Mutating an antibody Fv against a Saprospirales heme-binding protein

The target is a heme-binding protein from Saprospirales: MKNILFLFLLILICINAGKAQETQPTFDLTLQGANQIMAAAVQYATSHHAPGAAITIVDDAGTMVLMQRMDGTFLISSEISYHKAQSAALFRFPTSKLEDNINNGRFALLSTGETSLKGGIPIVYHNNVIGAIGVSGAATADQDVEIATAGLTAAFLNEQ

The starting Fv has a heavy chain (HC) and a light chain (LC), each numbered sequentially: VH: QVQLLQSGAELVRPGASVTLSCKASGYNFKKGLIHWVKQTPVRGLDWIGAFGPLVDKSASNQKVKGRAILTADKSSSTAYMELRSLTSEDSAVYYCTRAIVWEPINVWGTGTTVTVSS VL: DVLMTQTPLSLPVSLGGQASISCRSSQSLLNRYGDNIVEWYLQKPGQSPKLLIYKASNRASGVPDRFSGSGSGTDFTLKISRVETEDLGVYYCFQNFYSPPTFGGGTKLEIK

Computed backbone of the complex, before any changes:
């Protein structure tokens, strides 16, 4: 009797815990959303006289959606911006956190094989990471971050 | 430490305008979003809008569309909200808050009481 | 707009007692990562709101373990064990999962 009731209670707990949905609606970054972010990032880079910028937008799996390289930007910057975006999407936080941790002595992060250079930032829509933006080839790594942040900030404000 | 210091209480007449200030310190002001939140005893907390200093752009709640003008001065790390065409329903405590664009609201200002009375 | 409905509106409690505050959202706040995007704030008299709980159940830094959050989807609960005088004030639930961000109507915790 007591063992049967305990087993029945465990089954009920598991049934309730297993009530997670088989599917869930989610938010996907659209090309139109990516274009709005890109346009704002390029506008910021131009108006703040960046010597160049390569800007990559990826989805939440780190797959490329859109990339633009401004004229005069170092050619390697396209690849680096893509890797920054991928890292930000996969880690779900800015690559500046990875760089800061490495600079503060947590060198084991290099073993992940992911790009740890600042300039990658997740695209967050209603607390969902729906993609990421990566920027490389501006005057400084801080300007890379500013360009990425400007793209996201303008897109957020436009959606309100 | 991150701080948002707001201007003092305002007593204003209906139909007038008021400008509230929010001075930020302890972080890179241009990287954050400044949100404005209204508080009344009856309705509690209501989001008014947000301003992004990095892009010099704002968004506002449809409920205050056209009356709330959100700006900032990056050199002084100060955000401003101008409320126009005030009515008694605008009597409230107004908070500025800071969020980084990829994180939720995490720092609240000291609040400014606005009283609209004839 | 997502409606956040708090109950009760007023909650009298004895010092050292327990308090339970309910928040129901008009839409699911469960994201694709299994996080419930709900925050709880406490506003003490004369003070600004302060974050207590994020993602429904995680305590913010410096928040005592007598505060606990639970719930999923549309139904969320904040519990306070062993209520102390510094816990008195108005509690708000908050969502920024859908635009615009919206708050619950508040629950005033007071000594009976």
């Amino acid at each position: 009797m007591k063992n049967i009731l305990f087993l029945f209670l465990l089954i009920l707990i598991c049934i309730n815990a297993g009530k997670a949905q088989e599917t869930q609606p989610t938010f996907d970054l659209t090309l139109q959303g990516a274009n709005q972010i890109m346009a704002a990032a390029v506008q910021y880079a131009t108006s703040h006289h960046a010597p160049g910028a390569a800007i990559t937008i990826v989805d939440d799996a780190g797959t490329m959606v859109l990339m633009q390289r401004m004229d005069g930007t170092f050619l390697i910057s396209s690849e680096i911006s893509y890797h920054k975006a991928q890292s930000a999407a996969l880690f779900r936080f800015p690559t500046s956190k990875l760089e800061d941790n490495i600079n503060n002595g947590r060198f084991a992060l290099l073993s992940t094989g992911e790009t740890s250079l600042k300039g990658g930032i997740p695209i967050v829509y209603h607390n969902n990471v729906i993609g990421a933006i990566g920027v490389s080839g501006a005057a400084t790594a801080d300007q890379d971050v500013e360009i990425a942040t400007a793209g996201l900030t303008a897109a957020f404000l436009n959606e309100q | 430490q991150v701080q948002l210091l707001q201007s003092g209480a305002e007593l204003v007449r209906p139909g007038a305008s008021v400008t509230l200030s929010c001075k930020a310190s302890g972080y890179n002001f241009k990287k954050g979003l400044i949100h404005w939140v209204k508080q009344t005893p009856v309705r509690g907390l209501d989001w008014i809008g947000a301003f992004g200093p990095l892009v010099d752009k704002s968004a506002s709640n449809q409920k205050v569309k056209g009356r709330a003008i959100l700006t900032a001065d990056k050199s002084s790390s100060t955000a401003y909200m101008e409320l126009r065409s005030l009515t008694s329903e605008d009597s409230a405590v107004y908070y500025c808050t800071r969020a980084i664009v990829w994180e939720p609201i995490n720092v609240w200002g000291t609040g400014t009481t606005v009283t609209v009375s004839s | 707009d997502v409606l956040m409905t708090q109950t009760p509106l007023s909650l009298p409690v004895s010092l050292g007692g327990q308090a339970s505050i309910s928040c129901r959202s008009s839409q699911s706040l469960l994201n694709r990562y299994g996080d419930n995007i709900v925050e709880w704030y406490l506003q003490k008299p004369g003070q600004s709101p302060k974050l207590l709980i994020y993602k429904a159940s995680n305590r913010a830094s410096g928040v005592p373990d007598r505060f606990s959050g639970s719930g999923s989807g549309t139904d969320f609960t904040l519990k306070i064990s062993r209520v102390e005088t510094e816990d008195l004030g108005v509690y708000y639930c908050f969502q920024n999962f859908y635009s615009p961000p919206t708050f619950g109507g508040g629950t005033k915790l007071e000594i009976k």

All structures and outcomes here are computed rather than measured, with each effect reflecting how a structure prediction model rates the interface.

Step 1. We begin with HC K57R + HC A59K + LC R32K, which ranks lower than the starting design, our first incumbent. Originally, LC R32 forms a salt bridge with target D60 and contacts T26 and N128 (residues without a chain label are always the target's). HC A59 rests against L157 and Q160, while HC K57 only grazes the surface. The variant cannot be placed reliably, and we cannot tell which mutation is responsible.

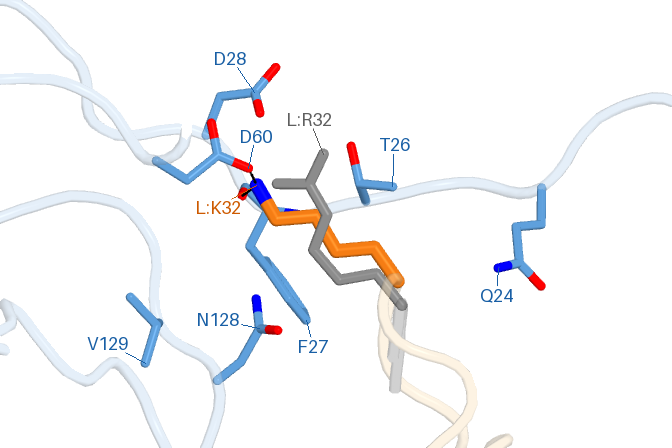
LC R32K is shown with the old side chain in gray, the new one in orange and target residues, including T26, D60 and N128, in blue. Dashes in these pictures mark polar contacts in a single prediction; the discussion ignores those that don't recur across predictions.

Step 2. HC A59Y, on its own, ranks far lower. The alanine, in CDR-H2, sits against L157 and Q160, and with tyrosine no dependable binding mode emerges. A reasonable inference is that this spot has room for a methyl group but not for an aromatic ring.

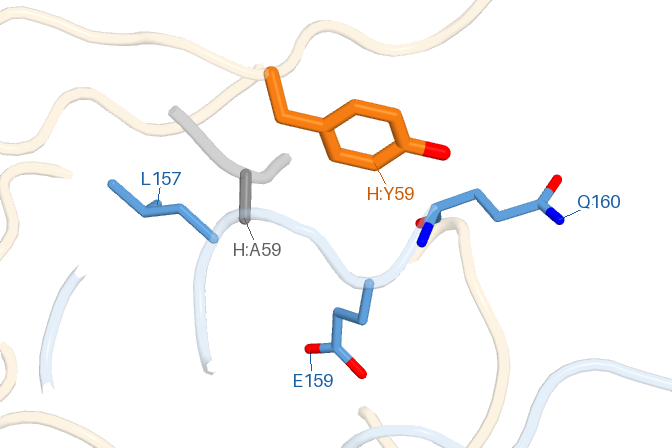
HC A59Y appears beside target L157, E159 and Q160.

Step 3. With LC L30H, the design ranks about the same. This CDR-L1 leucine just brushes Q24, whereas histidine makes a hydrogen bond to it. A new hydrogen bond need not be a gain, perhaps because both partners could bond to water instead. The incumbent stays.

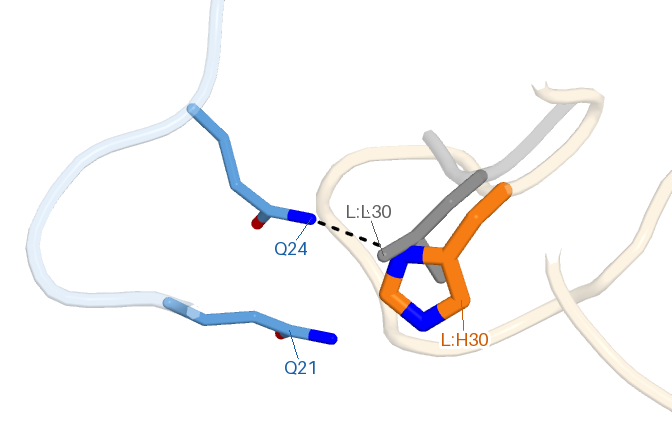
LC L30H is drawn with target Q21 and Q24.

Step 4. Next is HC L54V, which performs on a par with the incumbent in silico. Valine keeps this CDR-H2 position's contacts with Y44, T149 and A150 and adds T153. Elsewhere, gains include a hydrogen bond from HC K30 to Y44, but HC L33 loses L157. This helical patch seems to accept either aliphatic side chain, and we keep leucine.

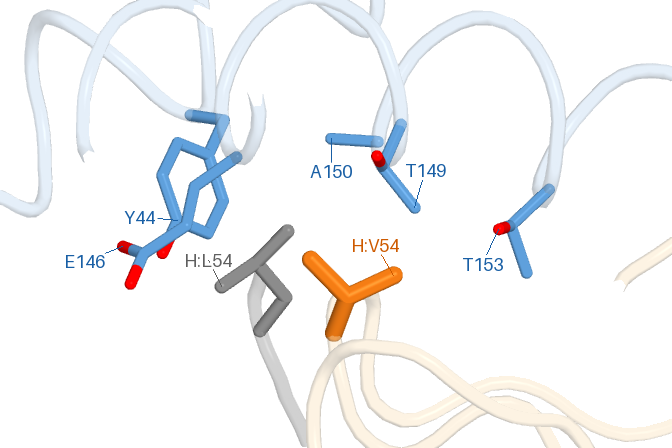
HC L54V is shown with target Y44, T149, A150 and T153.

Step 5. The combination HC K30N + HC A50L + LC R32Q is expected to be a much weaker binder. In the incumbent, HC K30 pairs with E146 and LC R32 with D60, and neutral amides cannot form those salt bridges. Leucine also adds bulk where HC A50 lies close to F156 and L157. Lost charge or crowding could be the cause, but the modelled complex is too uncertain to decide.

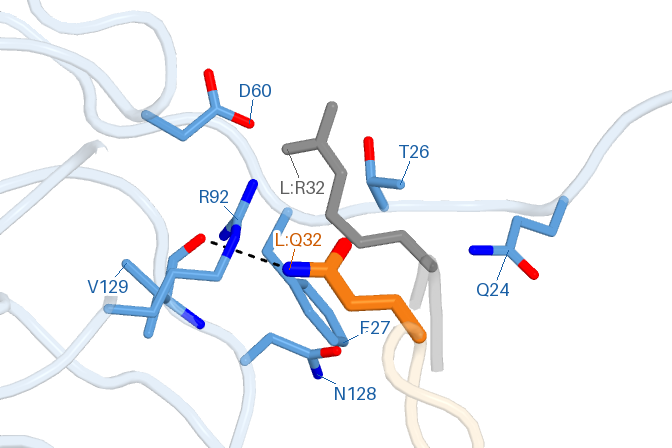
LC R32Q appears among target residues including T26, D60 and N128.

Step 6. LC S99L underperforms in silico. This CDR-L3 serine hydrogen-bonds to Q160 and, through its backbone, to H126. Leucine has no hydroxyl and needs more room, so it probably suits this polar spot poorly, though its own contacts cannot be assigned with confidence.

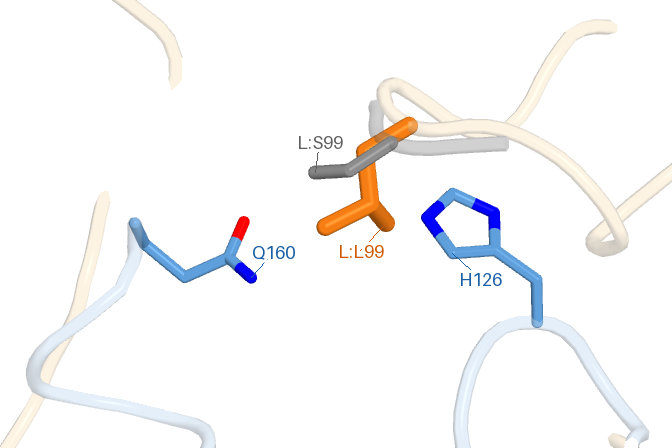
LC S99L is drawn with target H126 and Q160.

Step 7. HC A59E + LC F97H + LC S99Q ranks far lower. In the incumbent, LC F97 lies against H126 and bonds to it through the backbone, while HC A59 and LC S99 both meet Q160. The variant has no trustworthy placement. Enlarging those two small residues echoes steps 2 and 6, so we learn little about the histidine itself.

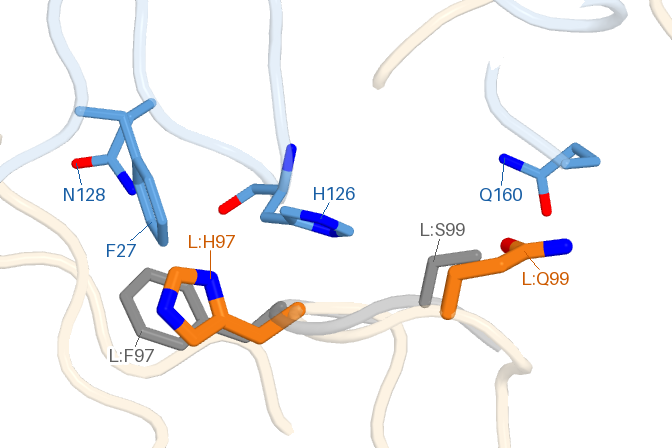
LC F97H + LC S99Q is shown with the variant laid onto the earlier design's pose, near target F27, H126, N128 and Q160.

Step 8. Now comes LC N31F, which ranks higher and becomes the incumbent. The CDR-L1 asparagine hydrogen-bonds to the backbone of N127 and touches N128. Phenylalanine keeps N128 and settles against F27 and Y125, suggesting that aromatic packing is worth more here than the hydrogen bond. The whole Fv also shifts, with HC W102 leaving P94 and I121 for Y125 and H126, and HC V101 reaching F156, so the benefit may not be purely local.

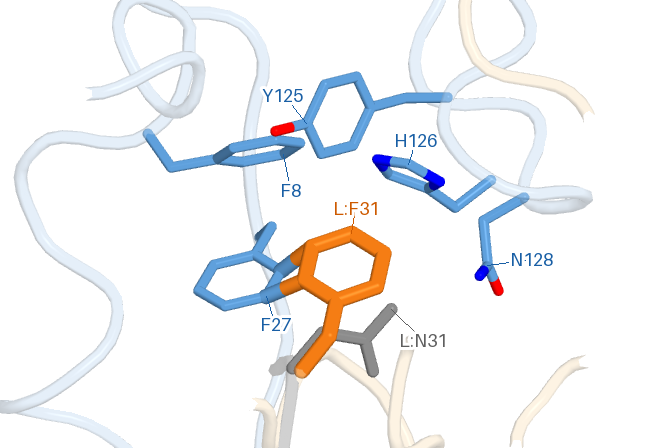
LC N31F is shown with the old binder laid onto the new pose, near target F27, Y125 and N128.

Step 9. On that background, HC K31D + HC L54I + LC N96D outperforms the incumbent in silico, and all three mutations carry forward. In CDR-L3, LC N96 only skims H126, whereas aspartate presses against it and hydrogen-bonds through both side chain and backbone. HC I54 retains Y44, T149 and A150 and adds E146 and T153. HC position 31 stays marginal, and HC W102 returns to P94 and I121. A carboxylate is a good partner for histidine, and isoleucine may fit the helices more closely, but neither is tested alone.

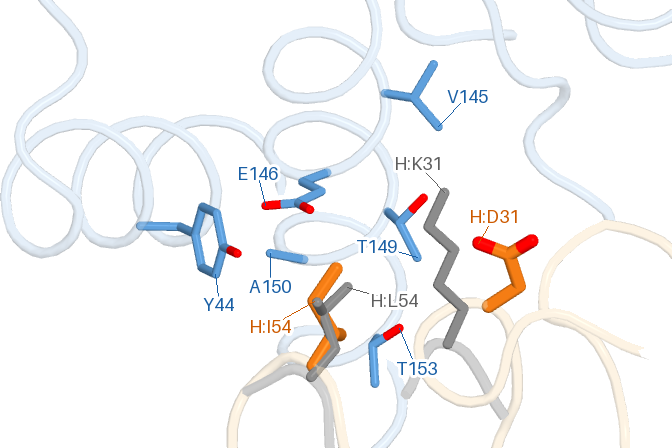
HC L54I + HC K31D appears with target Y44, V145, E146, T149, A150 and T153.

Step 10. LC F31N, which restores the starting residue, is expected to give a weaker binder. The Fv shifts, and asparagine makes hydrogen bonds to Q24 and the N127 backbone while the packing against F27 and Y125 disappears. This supports our reading of step 8, that polar contacts here do not make up for the ring. Phenylalanine stays.

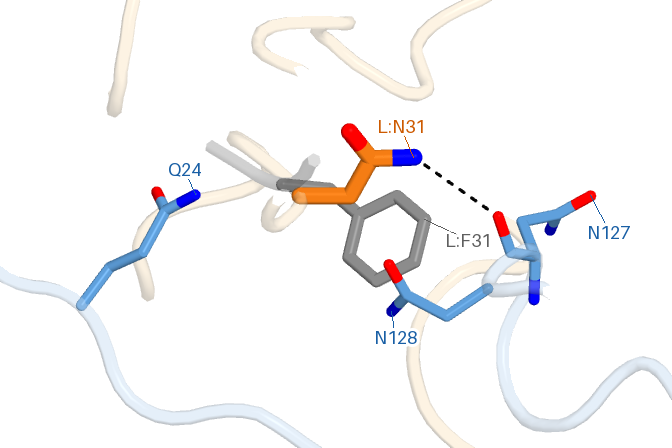
LC F31N is shown with the old binder laid onto the new pose, near target Q24, N127 and N128.

Step 11. HC I54F + LC R32A + LC D96S underperforms by a wide margin in silico. It puts a rigid ring where isoleucine fits against Y44 and the helix around T149, removes the salt bridge to D60, and takes away the carboxylate beside H126. Any of these could matter, and there is no reliable structure to help separate them.

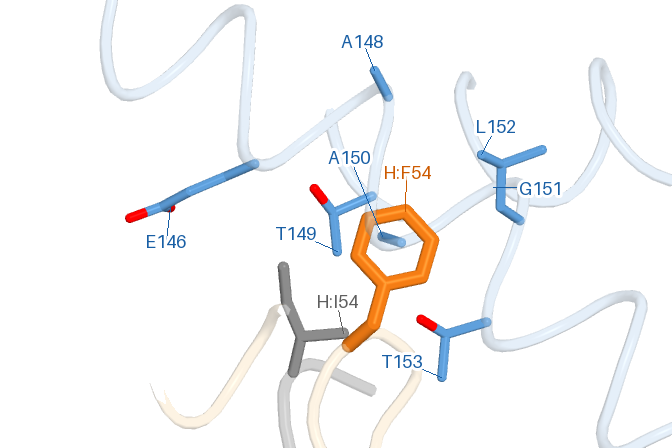
HC I54F is shown with the variant laid onto the earlier design's pose, near target E146, T149, A150 and T153.

Step 12. With LC S99Y, the design ranks far lower. In this incumbent the serine makes only glancing contact with Q160, and tyrosine does little more than brush F156. These contacts do not explain so large a drop, although together with step 6 the result suggests that bulk is unwelcome here.

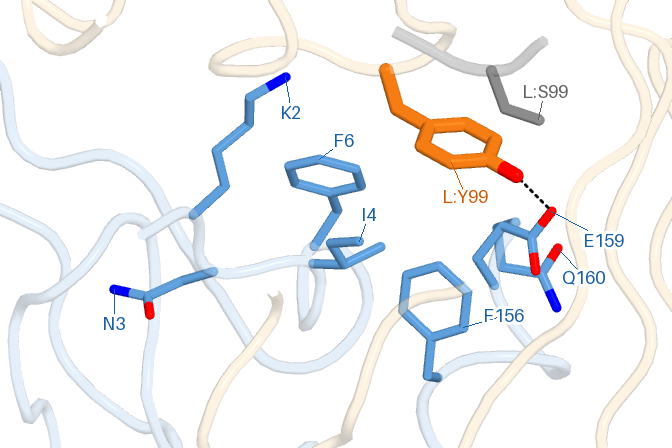
LC S99Y is drawn with target residues including F156, E159 and Q160.

Step 13. HC K57N + HC A59G + LC R32S is expected to be a far weaker binder. HC K57 hardly engages L157, but glycine removes the methyl group facing L157 and Q160, and serine cannot replace the arginine's charge at D60. The new arrangement is uncertain. Every variant so far that replaces LC R32 ranks lower, though always with other mutations alongside.

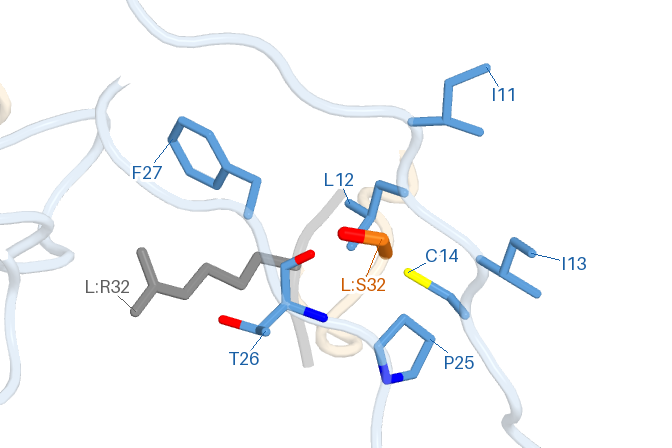
LC R32S is shown with the variant laid onto the earlier design's pose, with target residues including P25, T26 and F27.

Step 14. The single mutation HC A50W ranks far lower. Alanine only just reaches L157, which might look like a gap to fill, yet tryptophan leaves the Fv without a convincing position on the target. The likely lesson is that a lightly contacting residue can still have little space around it.

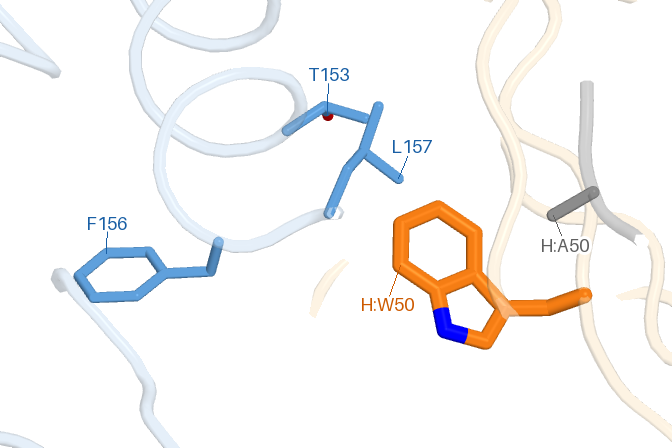
HC A50W appears beside target T153, F156 and L157.

Step 15. HC V101F outperforms the incumbent in silico and replaces it. In CDR-H3, valine contacts L152 and T153, and phenylalanine keeps both while extending to F156. Some contacts elsewhere go, including the salt bridge from HC E103 to K97. Fuller coverage of this largely hydrophobic helix face appears to outweigh those losses.

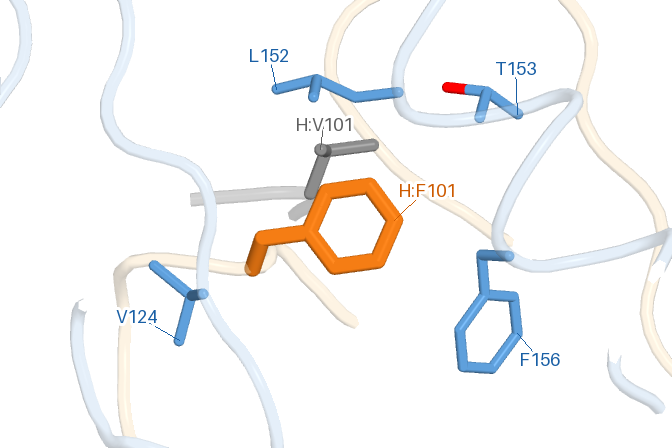
HC V101F is drawn with target V124, L152, T153 and F156.

Step 16. For HC L33F + LC F31N + LC K55L, the expectation is a much weaker binder. HC F33 touches T153, F156 and L157 just as leucine does. LC N31 gives up F27 and Y125, and in CDR-L2, LC L55 loses the lysine's packing on N127 and its hydrogen bond to that residue's backbone. LC D96 also drops a hydrogen bond to H126. Step 10 suggests that losing the ring contributes, but the other mutations' shares are unknown.

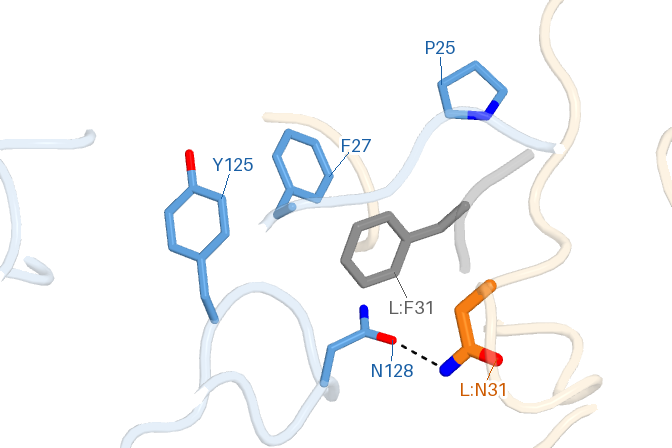
LC F31N is shown with target P25, F27, Y125 and N128.

Step 17. LC D35T ranks about level with the incumbent. The CDR-L1 aspartate hydrogen-bonds to N128, which threonine scarcely reaches. As in step 3, a hydrogen bond from this loop seems to count for little, and the incumbent is retained.

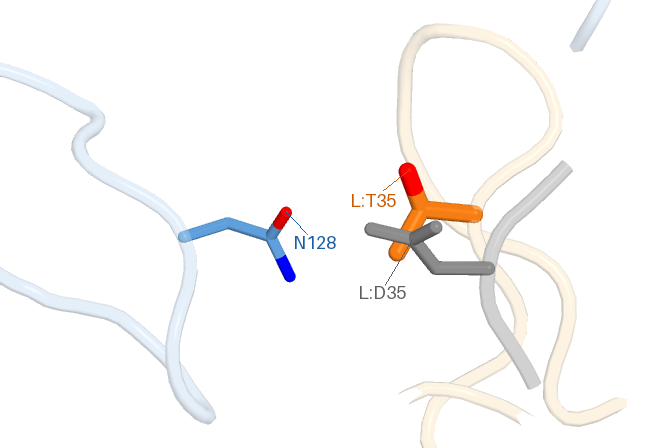
LC D35T appears next to target N128.

The best design is the incumbent from step 15, which carries HC K31D + HC L54I + HC V101F + LC N31F + LC N96D. It ranks far higher than the start, and its interface is predicted with confidence.

Its sequence is: VH: QVQLLQSGAELVRPGASVTLSCKASGYNFKDGLIHWVKQTPVRGLDWIGAFGPIVDKSASNQKVKGRAILTADKSSSTAYMELRSLTSEDSAVYYCTRAIFWEPINVWGTGTTVTVSS VL: DVLMTQTPLSLPVSLGGQASISCRSSQSLLFRYGDNIVEWYLQKPGQSPKLLIYKASNRASGVPDRFSGSGSGTDFTLKISRVETEDLGVYYCFQDFYSPPTFGGGTKLEIK

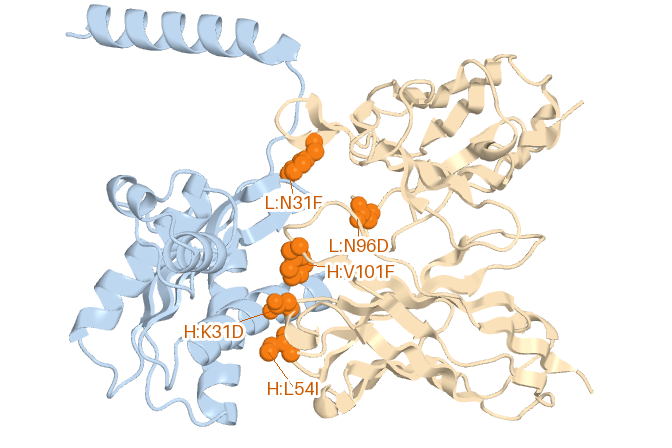
The whole final complex is shown with the target in pale blue, the binder in pale orange and the side chains that differ from the start as orange spheres.

So what does this target want from a binder? The predictions most clearly favor aromatic side chains at two places, each supported by a single mutation: LC F31 against F27 and Y125, and HC F101 against L152, T153 and F156. Around them, HC L33 and HC H35 also cover F156, and HC W102 lies on P94 and I121. At HC position 54, facing Y44 and the helix around A150, a branched aliphatic residue appears suitable.

The favored designs also match the target's polar groups, with HC K30 at E146, LC R32 at D28 and D60, LC D96 and LC F97 at H126, and LC K55 at the N127 backbone. These are worth keeping, although the evidence comes from modelled contacts and combined mutations. By contrast, adding a hydrogen bond at LC position 30 or losing one at LC position 35 changes little.

Finally, the predictions favor leaving HC A50, HC A59 and LC S99 small, where they face the region around L157 and Q160. An aromatic residue at any one of them ranks far lower. Avoid bulk there, avoid trading the ring at LC position 31 for asparagine, and be wary of removing the positive charges that meet the target's acidic residues.